User: My target is a helix-turn-helix domain protein from Xanthomonadales, and I have a 68-residue minibinder for it. What is the site like?

Target: MSALSIRIRKARLSARLSQAELARRVGVKRSAVTQWEHPFGTTPNMHHLLQIAVEAGVSAEWLATARGAMRPDAGDATGAERGEHAHDEAESDLLMRFRRLPAQKRRIALRILDALAG

Starting binder: MSKKEKKKKKALERAIKVVEELISKGDEESKKILSNLRILGIELKKRPSKRSLFFFLYMAVMALEQLP

A model of the two together, with the target as the first chain:
């Protein structure tokens, strides 16, 4: 079961949008949204993921990674994050995605990581 | 901006330069995908943090999954 598919559904429902309404706002067919919310369905591309966040009024970081508050700028000073004592699922998910990349794309990802690390 | 934030901003700048290099070498579809990643990086520079760096890396891997 995909944790991303659950967050997409939660984001859509929190905005009181039907699957058809979200699809219209993002510029995709309704079937794409159905697939994004299906446990074994397709994953939205980066562009669509960011559009989902905008249209549902949620943080793109939370949507993509589960990190941070669901609502953007919900007062960055609002209390501690709930995941202080839990495994960071975003790090595990990133590692799994990285391992699935073909070798040349993994080398590119490492170049980006090296640039970020300095 | 604090010293720690300036370091994070520079980290994002270095990573954006790698993305720009990839854009210059890519075909039309790769350029479109990577341009969105570049734009995200520029936005994250406004409020740089450890979480922003991770988010950028996460989205970079997601973009790479989608390249032809």
């Amino acid at each position: 079961m995909s944790a991303l598919s659950i967050r997409i559904r939660k984001a859509r429902l929190s905005a009181r949008l039907s699957q058809a309404e979200l699809a219209r706002r993002v510029g995709v067919k309704r079937s794409a949204v159905t697939q994004w919310e299906h446990p074994f369905g397709t994953t939205p591309n980066m562009h669509h993921l960011l559009q989902i966040a905008v249209e549902a009024g949620v943080s793109a970081e939370w949507l993509a990674t589960a990190r941070g508050a669901m609502r953007p700028d919900a007062g960055d000073a609002t209390g501690a994050e709930r995941g202080e004592h839990a495994h960071d699922e975003a790090e595990s998910d990133l590692l799994m995605r990285f391992r699935r990349l073909p070798a040349q794309k993994r080398r590119i990802a490492l170049r980006i990581l090296d640039a970020l690390a300095g | 901006m604090s010293k720690k934030e300036k370091k994070k901003k520079k980290a994002l700048e270095r990573a954006i330069k790698v993305v720009e290099e990839l854009i210059s070498k890519g075909d039309e579809e790769s350029k479109k995908i990577l341009s969105n990643l570049r734009i995200l990086g520029i936005e994250l520079k406004k409020r740089p943090s450890k979480r922003s760096l991770f988010f950028f890396l996460y989205m970079a891997v997601m973009a790479l999954e989608q390249l032809p």

Reply: It is mostly helical. The binder's helix 3 lies across target Met46, Leu94, Arg97 and Ile112, helix 1 meets the target's last helix, and helix 2 reaches target Met46. All structures and binding effects here are predicted, not measured. Each round modifies the working design, meaning the best binder so far.

User: Round 1 is E21Q+L22Y+F56M+Y58F. Binder Glu21 pairs with target Arg111, Leu22 touches target Ile108, Phe56 meets target Ile112 and Leu116, and Tyr58 hydrogen-bonds to target Ala64, Asp93 and Arg97. What does this do to affinity?

Reply: It lowers predicted affinity sharply, leaving no reliable bound arrangement. Phenylalanine lacks tyrosine's hydrogen-bonding hydroxyl, a plausible cost, though any of the four substitutions could contribute.

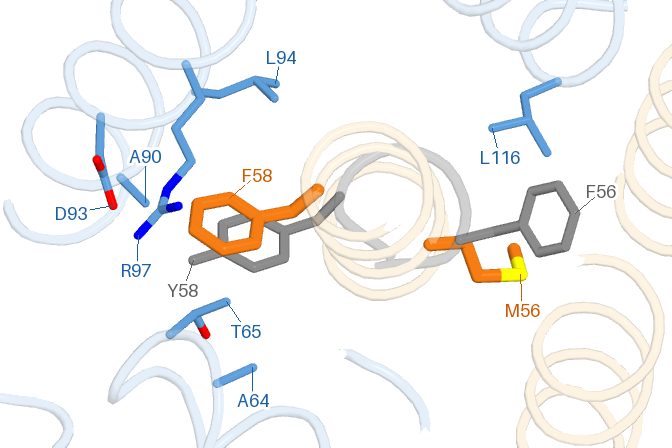
Y58F and F56M near target Asp93, Arg97 and Leu116, with old side chains gray, new ones orange and target residues blue. Throughout, dashed lines are the polar contacts of just the one model drawn; the discussion ignores those that don't recur across predictions.

User: Round 2 is I39F+M62F+Q66E+L67M. Binder Ile39 has no steady partner, Met62 touches target Met46 and Leu49, and Gln66 and Leu67 hydrogen-bond to target Met46 and Lys105, respectively. I only have budget for improvements. Does it qualify?

Reply: It qualifies; predicted binding goes up, and this becomes the working design. Phe62 keeps methionine's partners and adds target Thr43, Asn45 and Arg97, while binder Asn36 and Leu40 now reach target Met46. The other substitutions leave their contacts unchanged. The broad ring may fill this patch better, but its effect isn't isolated.

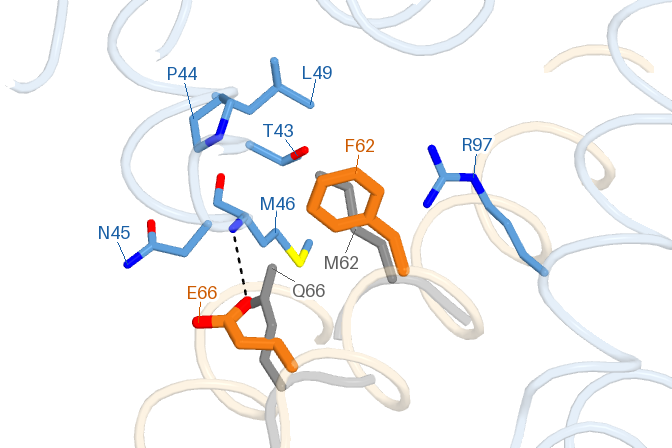
M62F and Q66E beside target Thr43, Asn45, Met46 and Leu49.

User: Round 3 is R51T+Y58D+F62M+P68K. Binder Arg51 pairs with target Glu61, Tyr58 lies against target Ala64 and Leu94, Phe62 covers target Met46, and Pro68 grazes target Lys105. Would the complex be more or less stable?

Reply: Much less stable in the prediction, with the binder's placement uncertain. Removing two central rings and a salt bridge probably strips away too much, and Asp58 might repel target Asp93.

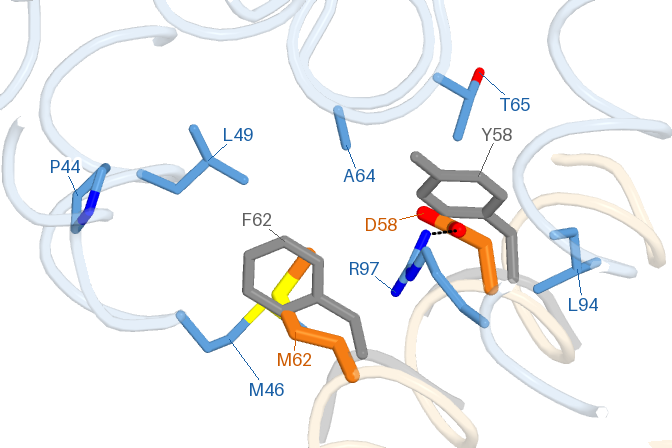
Y58D and F62M near target Met46, Ala64, Leu94 and Arg97.

User: Round 4 is S24A, at a helix 1 serine with no lasting target contact. Should it be avoided?

Reply: Not necessarily; it's predicted to be neutral. Alanine finds no partner either, which likely explains the result. The working design keeps serine.

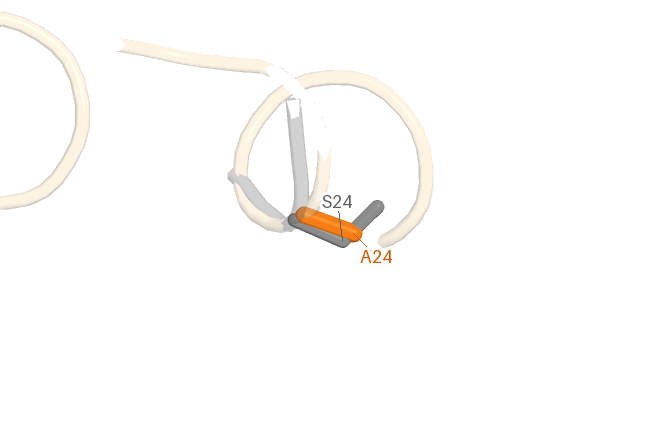
S24A, with no target residue close enough to draw.

User: Round 5 is L12K+F62L+L64G+E66L. Binder Leu12 brushes target Leu116, Phe62 and Glu66 meet target Asn45 and Met46, and Leu64 nestles among target Leu101, Ile108 and Ala109. Does this reduce affinity?

Reply: Yes, modelled affinity falls steeply, and no dependable complex emerges. Glycine removes a hydrophobic side chain and tends to loosen helices, so it is one suspect among several.

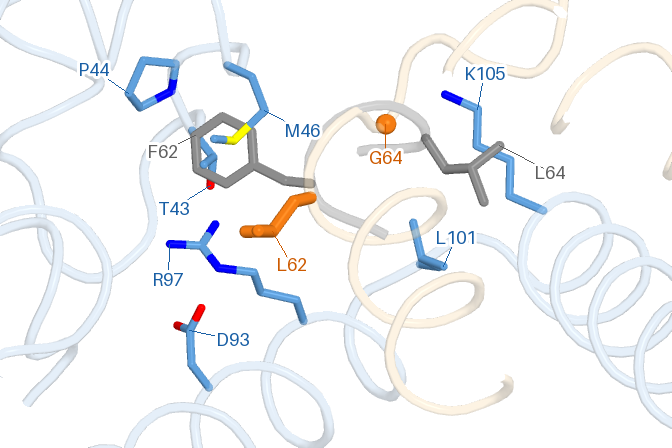
F62L and L64G near target Met46, Arg97, Leu101 and Lys105.

User: Round 6 is L64A alone. Besides that hydrophobic packing, the leucine's backbone hydrogen-bonds to target Lys105. What happens to affinity?

Reply: Predicted affinity drops greatly, and the binder can't be placed with confidence. Alanine suits helices and offers the same backbone, so the loss points to leucine's bulk as an anchor near the end of helix 3.

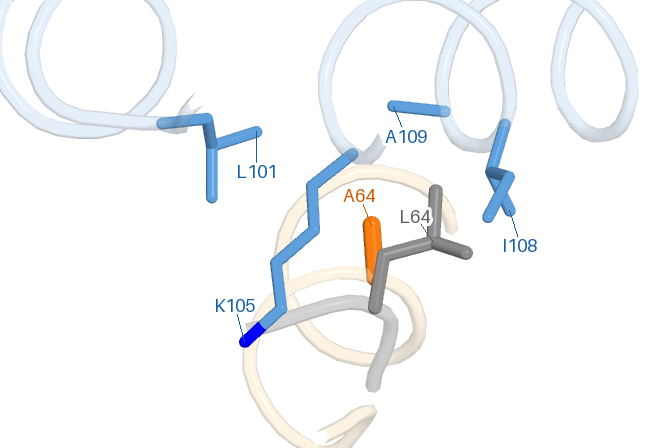
L64A among target Leu101, Lys105, Ile108 and Ala109.

User: Round 7 is R14I+E21S+F55I+F56I. Binder Arg14 hydrogen-bonds to target Ala115, Glu21 pairs with target Arg111, Phe55 rests on target Ala60 and Glu61, and Phe56 on target Ile112 and Leu116. Is it worth my budget?

Reply: No; computed binding goes far down, without a trustworthy pose. Helix 1 gives up polar links, while the shorter, beta-branched isoleucines probably replace the rings poorly. These costs can't be separated.

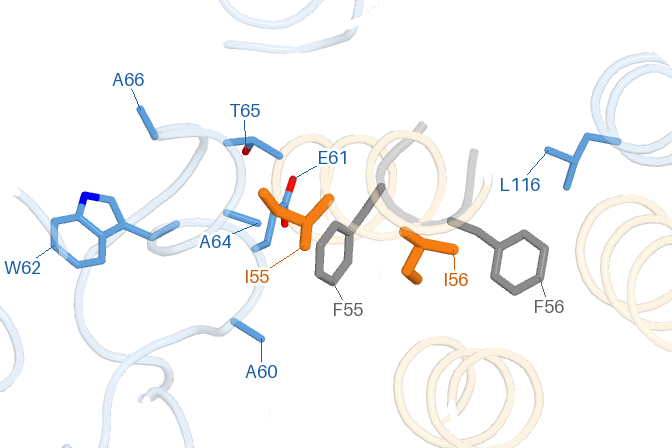
F55I and F56I laid onto the earlier design's pose, near target Ala60, Glu61 and Leu116.

User: Round 8 is L40T+F54M+F56Q+E66Q. Binder Leu40 and Glu66 contact target Met46, Phe54 sits among target Arg67, Ala90, Glu91 and Leu94, and Phe56 touches target Ile112. Is the complex more or less stable?

Reply: It is expected to be far less stable, and its geometry is unresolved. Gln66 is tolerated in the starting binder, so lost hydrophobic packing at the other positions seems the likelier cause.

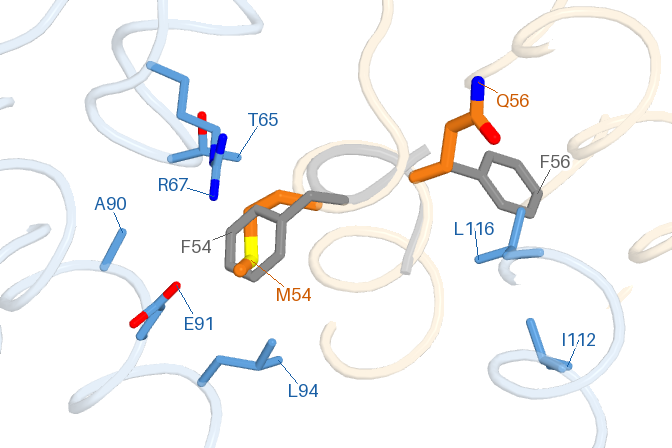
F54M and F56Q near target Arg67, Leu94, Ile112 and Leu116.

User: Round 9 is F62V, replacing the ring that touches target Thr43, Asn45, Met46, Leu49 and Arg97. Should I avoid it?

Reply: Yes, predicted binding drops. Valine retains only target Arg97, and binder Leu40 loses target Met46. Valine appears too short to span a patch that methionine and phenylalanine both reach.

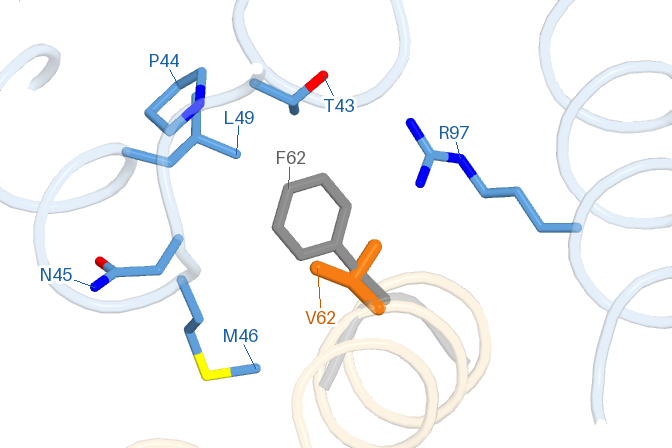
F62V beside target Thr43, Met46, Leu49 and Arg97.

User: Round 10 is V18E+E21Y+F55K+E66H. Binder Val18 and Glu21 contact target Arg111, Phe55 covers target Ala60 and Glu61, and Glu66 hydrogen-bonds to target Met46's backbone. Does this reduce affinity?

Reply: Yes, heavily, according to a prediction that yields no convincing pose. Although Lys55 and Glu18 could face opposite charges, such pairing may not repay the lost nonpolar packing and existing polar links.

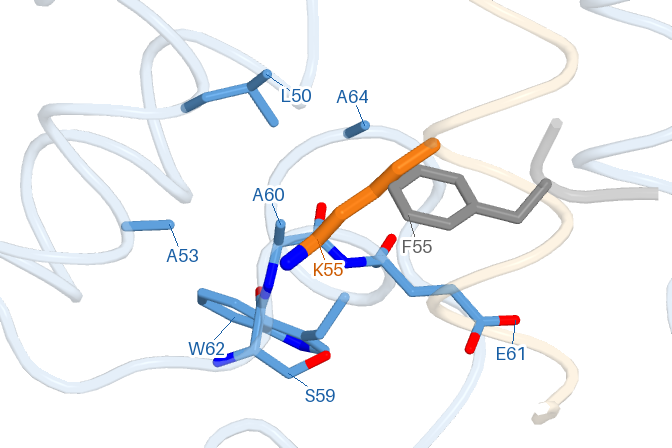
F55K laid onto the earlier design's pose, near target Leu50, Ala60 and Glu61.

User: Round 11 is N36T, where a helix 2 asparagine touches target Met46. What does it do to affinity?

Reply: It raises predicted affinity and joins the working design. Thr36 still touches target Met46, while binder Leu40 loses that contact, so the contacts don't explain the gain. The less polar threonine may simply suit a neighboring methionine better.

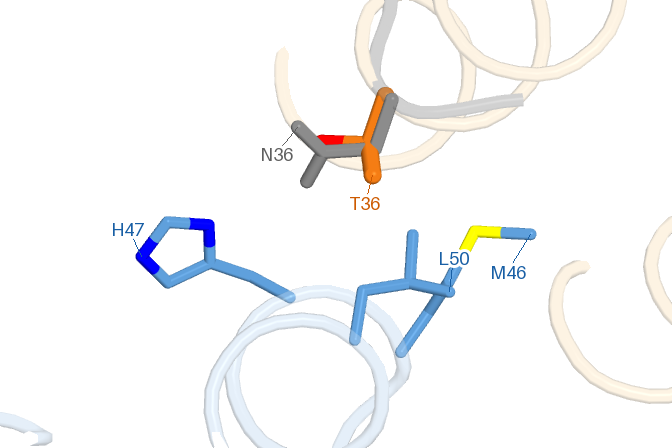
N36T near target Met46, His47 and Leu50.

User: Round 12 is E21Q+T36H+A63V+E66H. Binder Glu21 pairs with target Arg111. At target Met46, binder Thr36 makes contact, Ala63 just grazes and Glu66 bonds to the backbone. Does this qualify as an improvement?

Reply: It doesn't; modelled binding goes down. His36 adds target His47, Val63 presses against target Met46, and His66 adds target Thr43 but loses the backbone hydrogen bond. Gln21 trades the salt bridge for a hydrogen bond. The extra packing may not offset the weaker polar links.

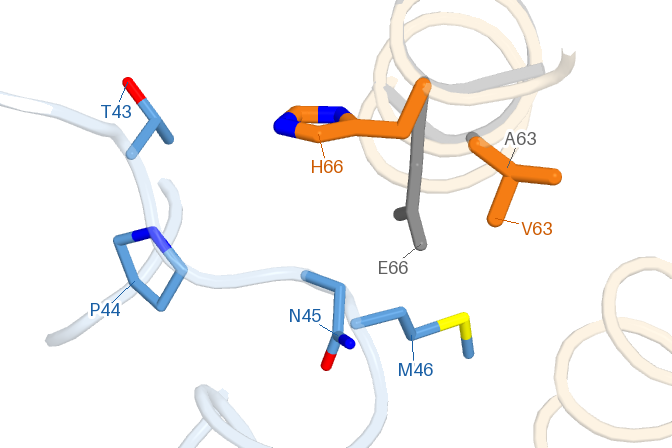
E66H and A63V beside target Thr43, Pro44, Asn45 and Met46.

User: Round 13 is A15L+F54N+F56L+E65I. Binder Ala15 and Phe56 touch target Leu116, Phe54 meets target Leu94, and Glu65 forms salt bridges with target Arg97 and Arg100. Would the complex gain or lose stability?

Reply: It loses a great deal of predicted stability, with no clear binding mode. Isoleucine can't pair with arginines, two rings disappear, and Leu15 might crowd the interface. Any of these could matter.

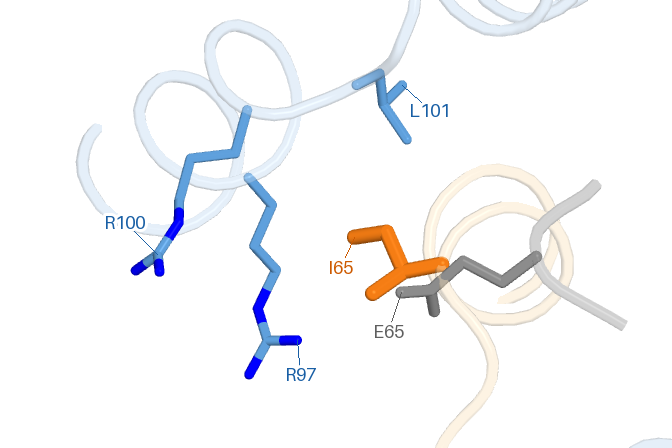
E65I near target Arg97, Arg100 and Leu101.

User: Round 14 is F54E+F55N+M59I+M67W. Binder Phe54 touches target Glu91 and Leu94, Phe55 target Ala60, and Met59 target Met46, while Met67's backbone bonds to target Lys105. Should it be avoided?

Reply: Yes, computed binding drops severely, and no credible pose remains. Polar replacements for adjacent rings probably sacrifice packing, and Glu54 could repel target Glu91, though neither effect is isolated.

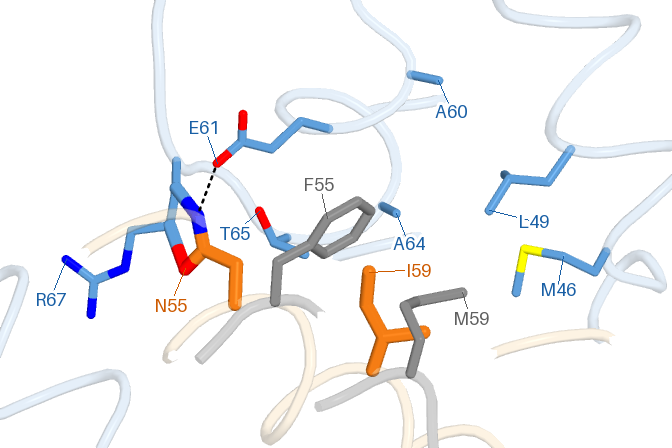
F55N and M59I near target Met46, Leu49, Ala60 and Glu61.

User: Round 15 is K25E, at a helix 1 lysine without a steady target partner. Does it reduce affinity?

Reply: No, predicted affinity stays about the same. Glutamate also makes no lasting contact, so the charge here seems unimportant. The working design keeps lysine.

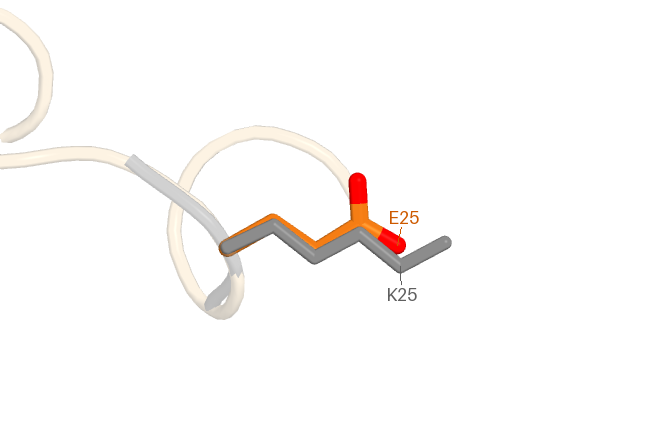
K25E, with no target residue within drawing range.

User: Round 16 is K3R+G26A+E28P+S52A, in helix 1, the following loop, helix 2 and helix 3, respectively. None of the old residues consistently touches the target. What does this do to affinity?

Reply: It raises computed affinity, and all four enter the working design. The new residues make no steady target contacts, and binder Leu57 loses target Leu116, so contacts don't account for it. Replacing a flexible glycine and placing proline near a helix start might steady the fold.

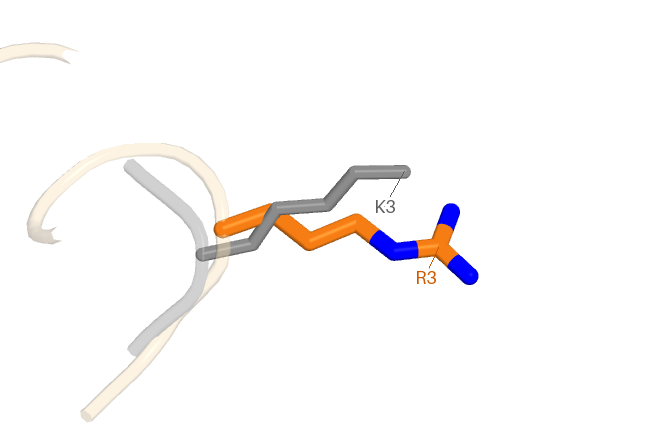
K3R, with no target residue near enough to show.

User: Round 17 is R14K+E21K+L37F+F55L. Binder Arg14 bonds to target Ala115, Glu21 pairs with target Arg111, Leu37 touches target Met46, and Phe55 covers target Ala60 and Glu61. Does it earn a place in my budget?

Reply: It doesn't; predicted binding falls a long way. Lys14 shifts its hydrogen bond to target Gly118 and Phe37 keeps target Met46, but Lys21 loses the salt bridge and Leu55 loses target Ala60. Binder Tyr58 also loses its bond to target Arg97. Repulsion between Lys21 and target Arg111 may contribute.

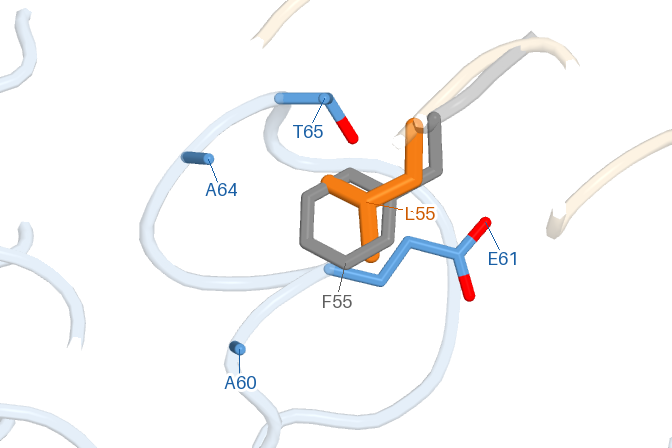
F55L beside target Ala60, Glu61, Ala64 and Thr65.

User: Which design comes out best?

Reply: The one carrying K3R+G26A+E28P+N36T+I39F+S52A+M62F+Q66E+L67M. It is predicted to bind far better than the start, with a confidently modelled interface.

Final binder: MSRKEKKKKKALERAIKVVEELISKADPESKKILSTLRFLGIELKKRPSKRALFFFLYMAVFALEEMP

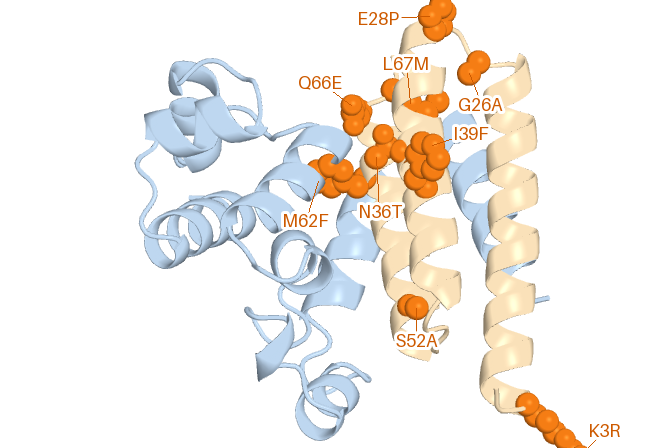
The final complex, with the target pale blue, the binder pale orange and side chains that differ from the start as orange spheres.

User: What does this target want from a binder?

Reply: The predictions favor large hydrophobic side chains along helix 3. Single substitutions make the clearest case for Leu64, against target Leu101, Ile108 and Ala109, and Phe62, against target Met46 and Leu49. On helix 2, they favor threonine over asparagine at position 36.

The predictions also favor keeping aromatic Phe54, Phe55, Phe56 and hydrogen-bonding Tyr58, though that evidence comes from combined substitutions. The same caution applies to the polar links: Glu21 with target Arg111, Glu65 with target Arg97 and Arg100, and Glu66 with target Met46's backbone. They argue against shrinking the hydrophobic anchors, replacing the rings with polar residues, or giving up those polar links for extra packing.